# Mutating a minibinder against a Weeksellaceae carboxylesterase

The target is a carboxylesterase family protein from Weeksellaceae, possibly a single domain of it. Its site combines an exposed strand with neighboring helices that bear hydrophobic and charged side chains.

Target sequence: MEKNAQKFDVLIGLNNDETAFYLKTSEALNKYFGKGLGLKIMDKTVEKTTALIYGNPARQFAQNLADAGGIVYLFRIHSKLKENLIGAPHCIDLPLIFGNESAWESSELLKNIPWSRIHENGKKLRALWAEFARTGKIADTSERPEILELRKM

Starting 68-residue minibinder: MRLELAPAVSSVSATRDRDDPDPEVVLMFGEGSFAVPAEFLRDFPGDELLAAARDSSPDLREFVRLVR

Folding the sequences together gives this model.
């Protein structure tokens, strides 16, 4: 840990709703939790499982590296599209960062999301990754509610 | 380089050598990683970036599979 903190700049993170695709597209779970109070329970379950499986490990690694003197940015990718009820699920970052539309034409992950929205949000994300790649820094870490949360640790 | 003791990352993450005058950045996803020159990311070459990743290391096979 200490060697890496002294030598490398790190950009690490997660998608806001990592578990949402598996949980919210489950026919069995939607039978019992698909309306009313059940929707609120499902949203809380996505939040807690995302934190347990993805968020807490990433945050702990980032915190440990920062505590050792490292330069670390922690991100949380959002995708606040009106037609996208599953938010920013696992793997949504791939089409955003790489912009490879033809690879995603039949994807259930993007089924109801216009590619133009993926492209627009992706350009903004790629600009931040590119700035980090060139400089080791991201100068503006202010909130971008439709794109990502970003924190220098 | 892949950071030792890092968890398997769930989203495309990056590291770079702080003191390198001609830096490469290592992109990481899951257990895979690949390096690109930082200048290559200046432009927006999504499909070309994936092609470069596929060609640059056999260890990137899982990374490329997750994109498909």
């Amino acid at each position: 840990m200490e060697k890496n903190a002294q030598k490398f700049d790190v950009l690490i993170g997660l998608n806001n709703d990592e578990t949402a695709f598996y949980l919210k597209t489950s026919e069995a779970l939607n039978k019992y939790f698909g309306k009313g109070l059940g929707l609120k329970i499902m949203d809380k379950t996505v939040e807690k499982t995302t934190a347990l499986i993805y968020g807490n490990p990433a945050r702990q690694f980032a915190q440990n590296l920062a505590d050792a003197g490292g330069i670390v940015y922690l991100f949380r990718i959002h995708s606040k599209l009106k037609e996208n009820l599953i938010g920013a699920p696992h793997c949504i970052d791939l089409p955003l960062i790489f912009g490879n539309e033809s690879a995603w034409e039949s994807s259930e992950l993007l089924k109801n999301i216009p590619w133009s929205r993926i492209h627009e949000n992706g350009k903004k994300l790629r600009a931040l990754w590119a700035e980090f790649a060139r400089t080791g820094k991201i100068a503006d870490t202010s909130e971008r509610p439709e794109i990502l949360e970003l924190r220098k640790m | 380089m892949r950071l030792e003791l890092a968890p398997a990352v769930s989203s495309v993450s990056a590291t770079r050598d702080r003191d390198d005058p001609d830096p490469e950045v290592v992109l990481m996803f899951g257990e895979g990683s690949f390096a690109v020159p930082a200048e290559f990311l200046r432009d927006f070459p999504g499909d070309e970036l994936l092609a470069a990743a596929r060609d640059s290391s056999p260890d990137l096979r899982e990374f490329v599979r997750l994109v498909r």

At the start, the binder's first strand pairs with the target's backbone at Asp9 and Leu11, and the loop before that strand meets target Glu18 and Asp93. All structures and effects on binding here are computed estimates, not measurements.

## L3M+A6S+S10T+P23V

True or false: relative to the starting design, L3M+A6S+S10T+P23V would favor binding. False; it is predicted to disfavor binding.

Originally, binder Leu3 rests against target Val10 and Phe61, Ser10 hydrogen-bonds to target Glu18, and binder Ala6 and Pro23 make only glancing contact. The mutant cannot be placed reliably, so the responsible mutation is unknown.

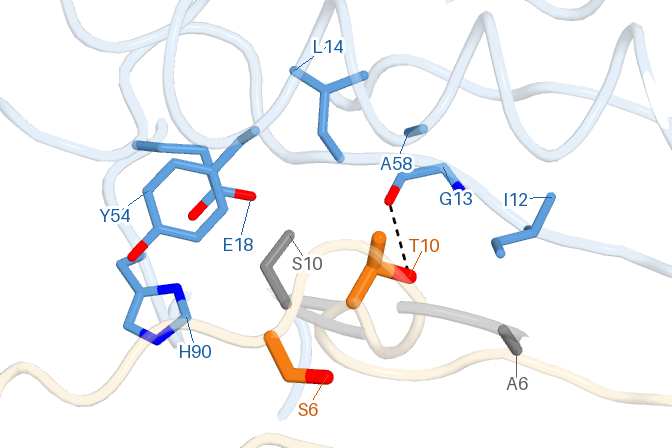
S10T and A6S near target Ile12, Glu18 and Tyr54, with old side chains gray, new ones orange and target residues blue. Dashes in these pictures mark polar contacts in a single prediction; only those that persist from model to model count as bonds in the text.

## V12T+L41F

What is your verdict on V12T+L41F: a help, a hindrance, or neither for binding? A hindrance, by prediction.

Binder Val12 lies against target Ile97 and Phe98, and binder Leu41 against target Ala130 and Ala133. Added polarity or bulk might disturb these hydrophobic contacts, but the new arrangement is too uncertain to tell.

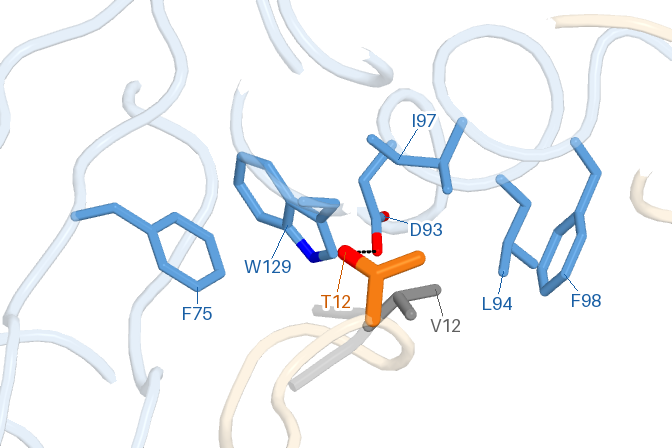
V12T among target Asp93, Ile97, Phe98 and Trp129.

## M1V+A14K+R18S+F44Y

How does M1V+A14K+R18S+F44Y alter the way the binder recognizes the target? Predicted recognition worsens greatly.

Binder Ala14 faces target Phe132, where a long, charged lysine may fit poorly. Serine cannot reproduce binder Arg18's salt bridge to target Asp9. Both explanations are inferences: no dependable complex emerges, and the other mutations alter residues touching target Phe8 and Arg126.

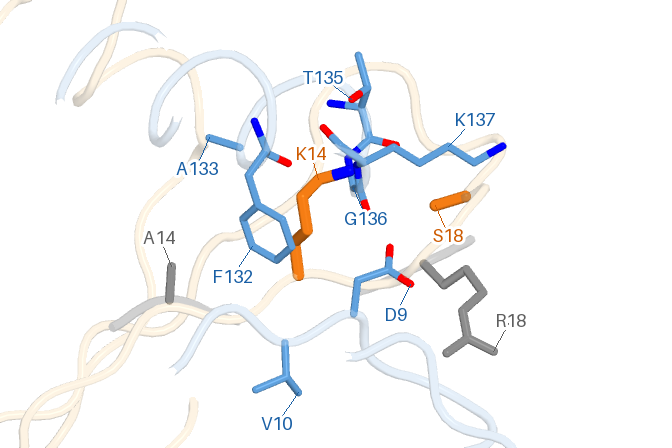
A14K and R18S laid onto the earlier design's pose, near target Asp9 and Phe132.

## S13A+T15V

True or false: relative to the running best, S13A+T15V would favor binding. False; predicted binding is about the same, and the starting design stays.

In the binder's first strand, Ala13 touches target Ile12 just as serine does. Binder position 15 trades target Val10 for Phe8 as the pose shifts. Neither hydroxyl seems essential, although gains and losses elsewhere may cancel.

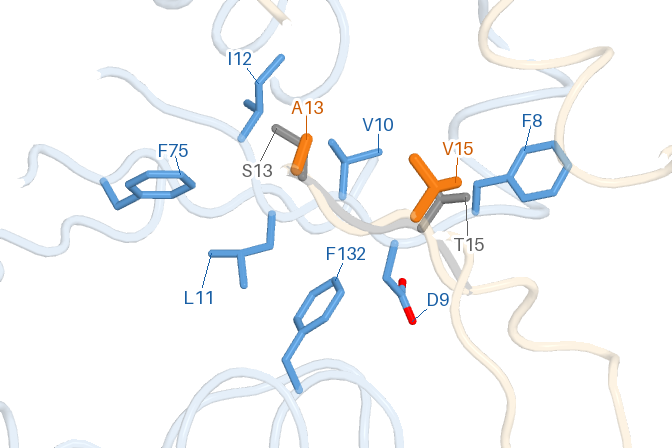
S13A and T15V beside target Phe8, Val10 and Ile12.

## A14S+D17S

Is A14S+D17S a help, a hindrance, or neither for binding? A predicted hindrance.

The binder gains a hydroxyl beside target Phe132 and loses the charge with which its Asp17 pairs with target Lys7. Either could be costly, and there is no trustworthy pose to separate them.

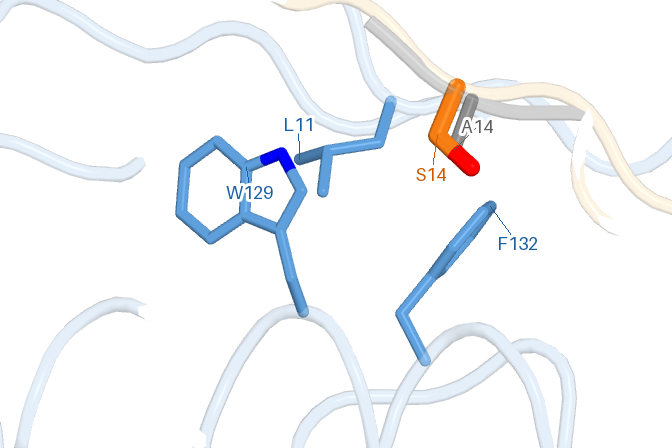
A14S near target Leu11, Trp129 and Phe132.

## V9G+S10R

How does V9G+S10R alter recognition of the target? Modelled recognition worsens.

Binder Val9 only brushes target Ile12, but glycine could loosen the loop. Arginine may be too long for binder Ser10's place by target Glu18 and Tyr54, despite complementing the glutamate's charge. The new contacts remain unresolved.

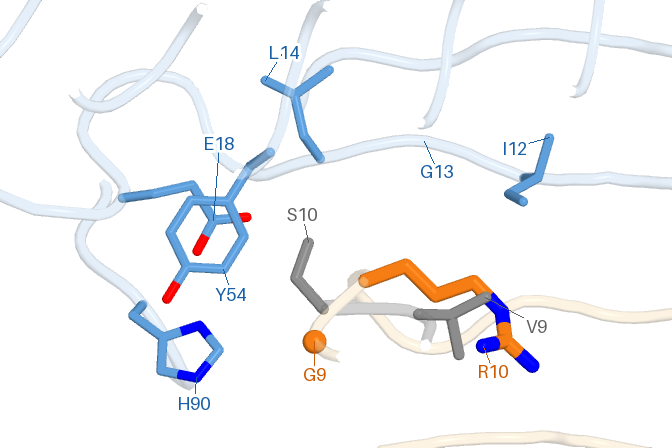
S10R and V9G near target Ile12, Glu18 and Tyr54.

## V12T+L41F+G46V+R54Y

True or false: V12T+L41F+G46V+R54Y would favor binding. True, by prediction, and this design becomes the running best.

Binder Thr12 adds a side-chain hydrogen bond to target Asp93, and binder Phe41 extends its position's reach to target Arg134. In the binder's third helix, previously little-used positions engage: Val46 meets target Arg126 and Ala130, and Tyr54 meets target Asn100 and Ala103. Since V12T+L41F alone fares worse, G46V, R54Y or both make the difference, perhaps by burying more surface.

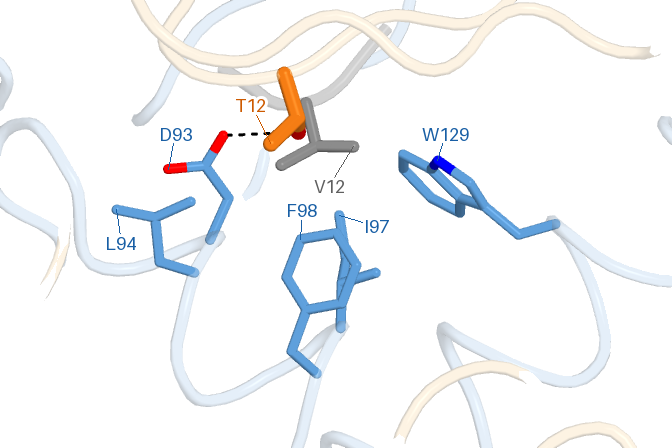
V12T beside target Asp93, Leu94 and Ile97.

## A14I+F41S

What is your verdict on A14I+F41S: help, hindrance, or neither? A large predicted hindrance to binding.

Branched isoleucine may crowd the spot where binder Ala14 pairs with target Leu11, while serine removes the ring covering target Ala130, Ala133 and Arg134. The mutant finds no reliable placement, and neither mutation is isolated.

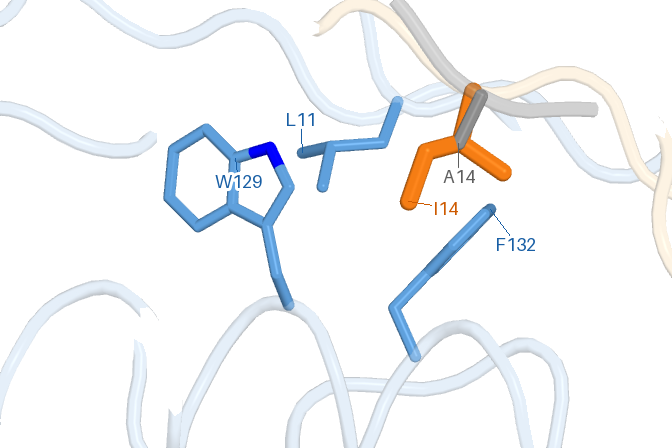
A14I near target Leu11, Trp129 and Phe132.

## S13A+L60F

How does S13A+L60F change recognition? Computed recognition worsens sharply.

Binder Ser13 touches target Ile12, and Leu60, in the binder's fourth helix, touches target Phe98. Because S13A is tolerated alongside T15V, suspicion falls on L60F, whose ring may not fit. No dependable structure confirms this.

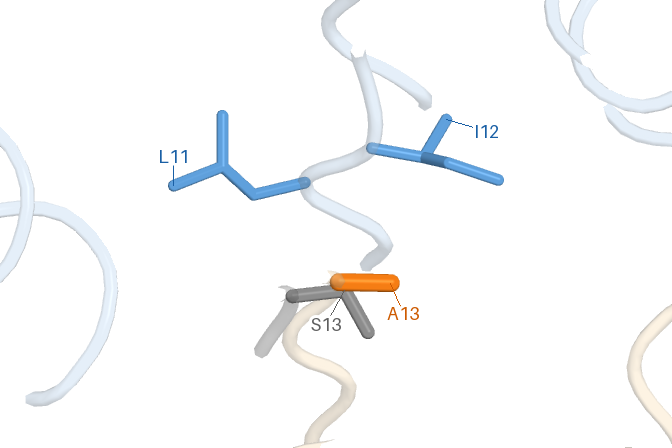
S13A beside target Leu11 and Ile12.

## S13A+L50F

True or false: relative to the running best, S13A+L50F would favor binding. True; predicted binding improves, and both mutations are carried forward.

Binder Ala13 retains the contact with target Ile12. Binder Phe50 keeps leucine's partners, target Phe98 and Arg126, and also reaches Ile97 and Trp129. Nearby, binder Asp47 gains a salt bridge to target Lys123. Better filling of this largely hydrophobic patch is the likely explanation, though L50F is not tested alone.

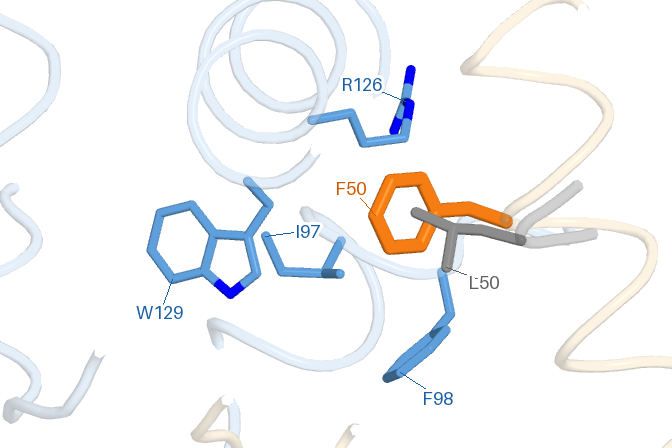
L50F among target Ile97, Phe98, Arg126 and Trp129.

## R2I+G30M

Would you call R2I+G30M a help, a hindrance, or neither? A help to predicted binding, and both mutations join the running best.

Binder position 2 has no lasting target contact before or after, and binder Met30 gains only a faint touch of target His90. Binder Ser10 recovers its contacts with target Glu18 and Tyr54 while other loop contacts disappear. The mutated residues' own contacts do not explain the gain.

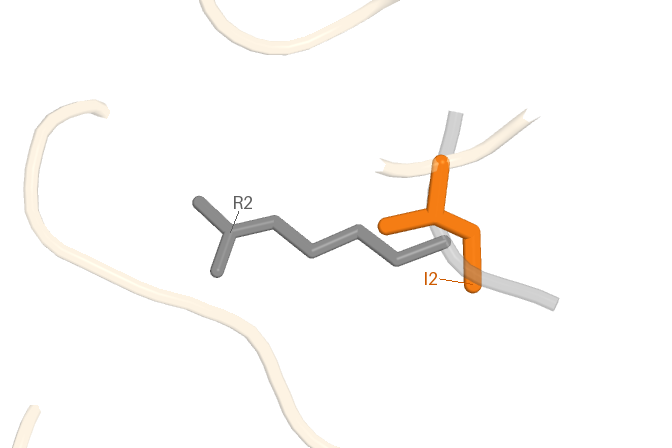
R2I, with no target residue close enough to draw.

## A8G+D19N

How does A8G+D19N alter the way the binder recognizes the target? Predicted recognition becomes far worse.

Binder Ala8's contact with target Phe61 vanishes, as does binder Ser10's hold on target Glu18 and Tyr54. Binder position 19 remains peripheral. Glycine favors helices less than alanine does, so it may unsettle the first helix and the following loop.

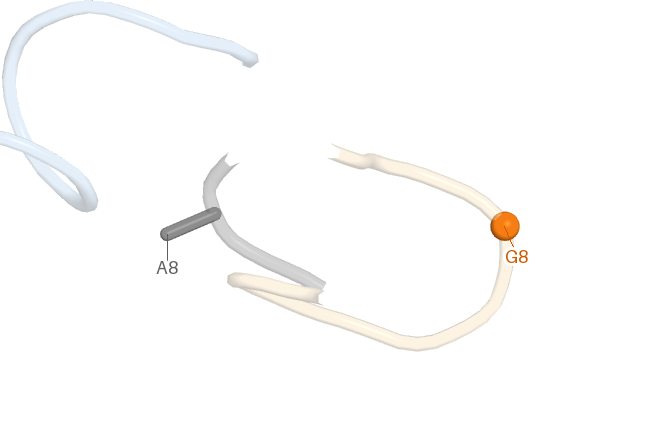
A8G, with the old binder laid onto the new pose and no target residue near enough to draw.

## S11T+D22E

True or false: S11T+D22E would favor binding. False; it is expected to disfavor binding strongly.

Binder Ser11 nestles among target Leu14, Phe75 and Asp93 and hydrogen-bonds to Asn15. Threonine keeps a hydroxyl yet merely skims the target, suggesting that its extra methyl lacks room. Binder position 22 makes no steady contact in either form.

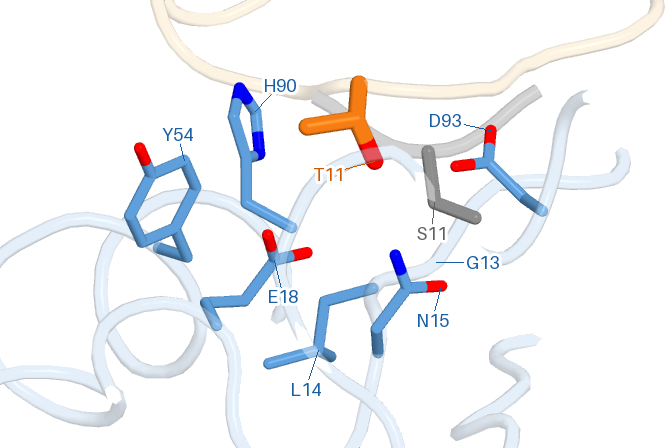
S11T near target Leu14, Asn15, Glu18 and Asp93.

## M1S+L5Q+S11T+T15I

What is your verdict on M1S+L5Q+S11T+T15I: help, hindrance, or neither? A severe hindrance to modelled binding.

Polar residues replace binder Met1, which touches target Phe8 and Leu65, and binder Leu5, which covers target Val10, Ile12 and Phe61. Lost hydrophobic packing may compound the effect of S11T. With the complex unresolved, the role of T15I beside target Val10 is unclear.

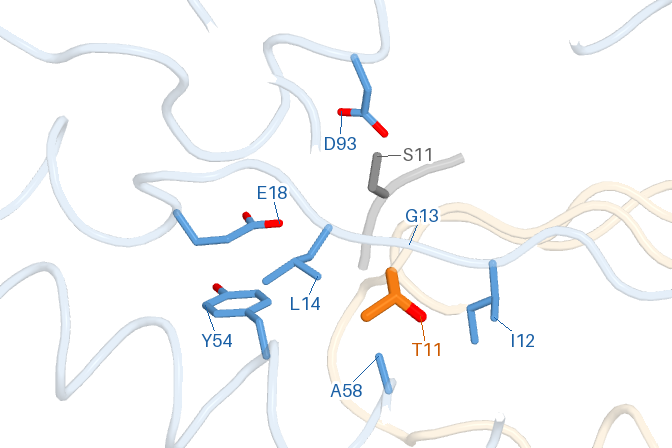
S11T near target Leu14, Glu18, Tyr54 and Asp93.

## R18K+V25D+L27A+R68Q

How does R18K+V25D+L27A+R68Q affect recognition? It is predicted to worsen greatly.

The pose shifts. Binder Lys18 preserves the salt bridge to target Asp9, and binder Ala27 contacts target Phe98. However, binder Asp25 loses valine's contact with target Ala133, and binder Gln68 loses arginine's hydrogen bonds and packing along target Ala103 to Leu109. These losses plausibly outweigh what is retained.

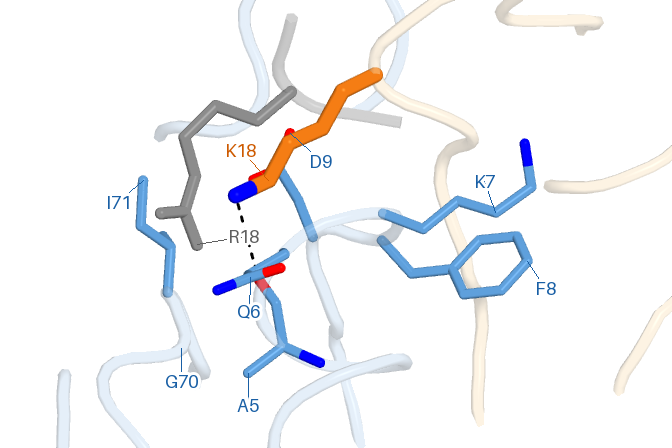
R18K beside target Gln6, Lys7, Phe8 and Asp9.

## S11T+V67L

True or false: relative to the running best, S11T+V67L would favor binding. False; computed binding is far worse.

Binder Leu67 keeps the contact with target Cys91 and adds Trp104, but binder Thr11 again loses serine's snug fit and its bond to target Asn15. Every design containing S11T fares far worse, which implicates it without isolating it.

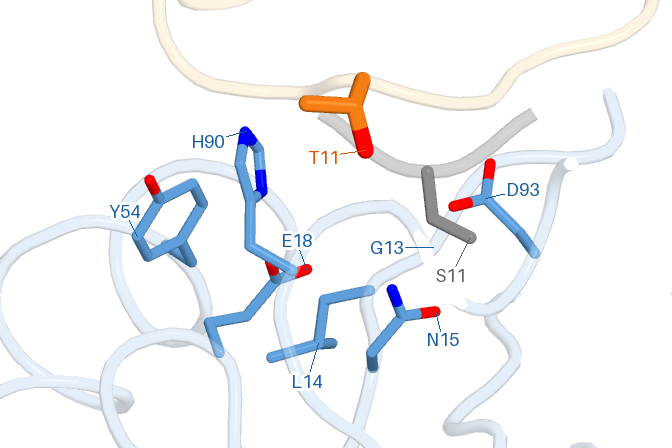
S11T near target Glu18, Tyr54, His90 and Asp93.

## The overall best design

The best design carries R2I+V12T+S13A+G30M+L41F+G46V+L50F+R54Y. It is predicted to bind far better than the start, and its interface is modelled with confidence.

Its sequence: MILELAPAVSSTAATRDRDDPDPEVVLMFMEGSFAVPAEFFRDFPVDELFAAAYDSSPDLREFVRLVR

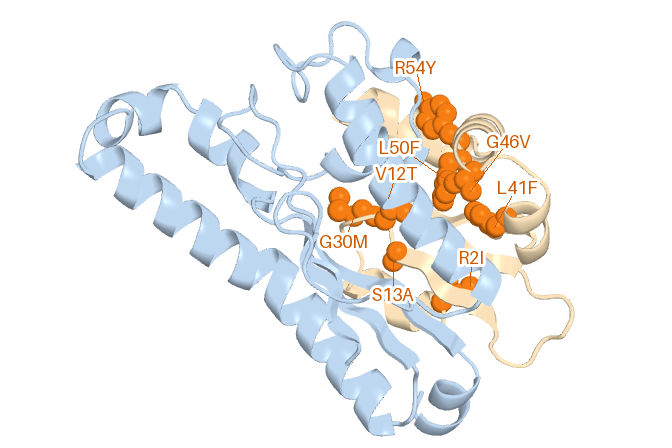
The whole final complex, with the target pale blue, the binder pale orange and side chains that differ from the start as orange spheres.

## What this target wants from a binder

The predictions favor a binder strand paired with target Asp9 and Leu11, with small Ala14 facing target Phe132 and positive side chains at binder positions 16 and 18 meeting target Asp9. In the preceding binder loop, they favor compact hydrogen bonders: Ser10, Ser11 and Thr12, for target Glu18, Asn15 and Asp93 respectively.

They also favor broad hydrophobic coverage. Binder Phe41, Val46, Phe50 and Tyr54 spread over the target surface around Phe98, Arg126 and Ala130, while binder Leu5 and Ala8 cover target Phe61. Charged residues complete the interface, with binder Asp47 pairing with target Lys123 and Arg126, and binder Arg68 bonding to the target's backbone.

The changes to avoid are inferred from combined mutations: larger side chains at binder positions 10, 11, 14 and 60, glycine at 8 or 9, polar replacements at 1, 5, 25 or 41, and loss of the positive charge at 18 or 68.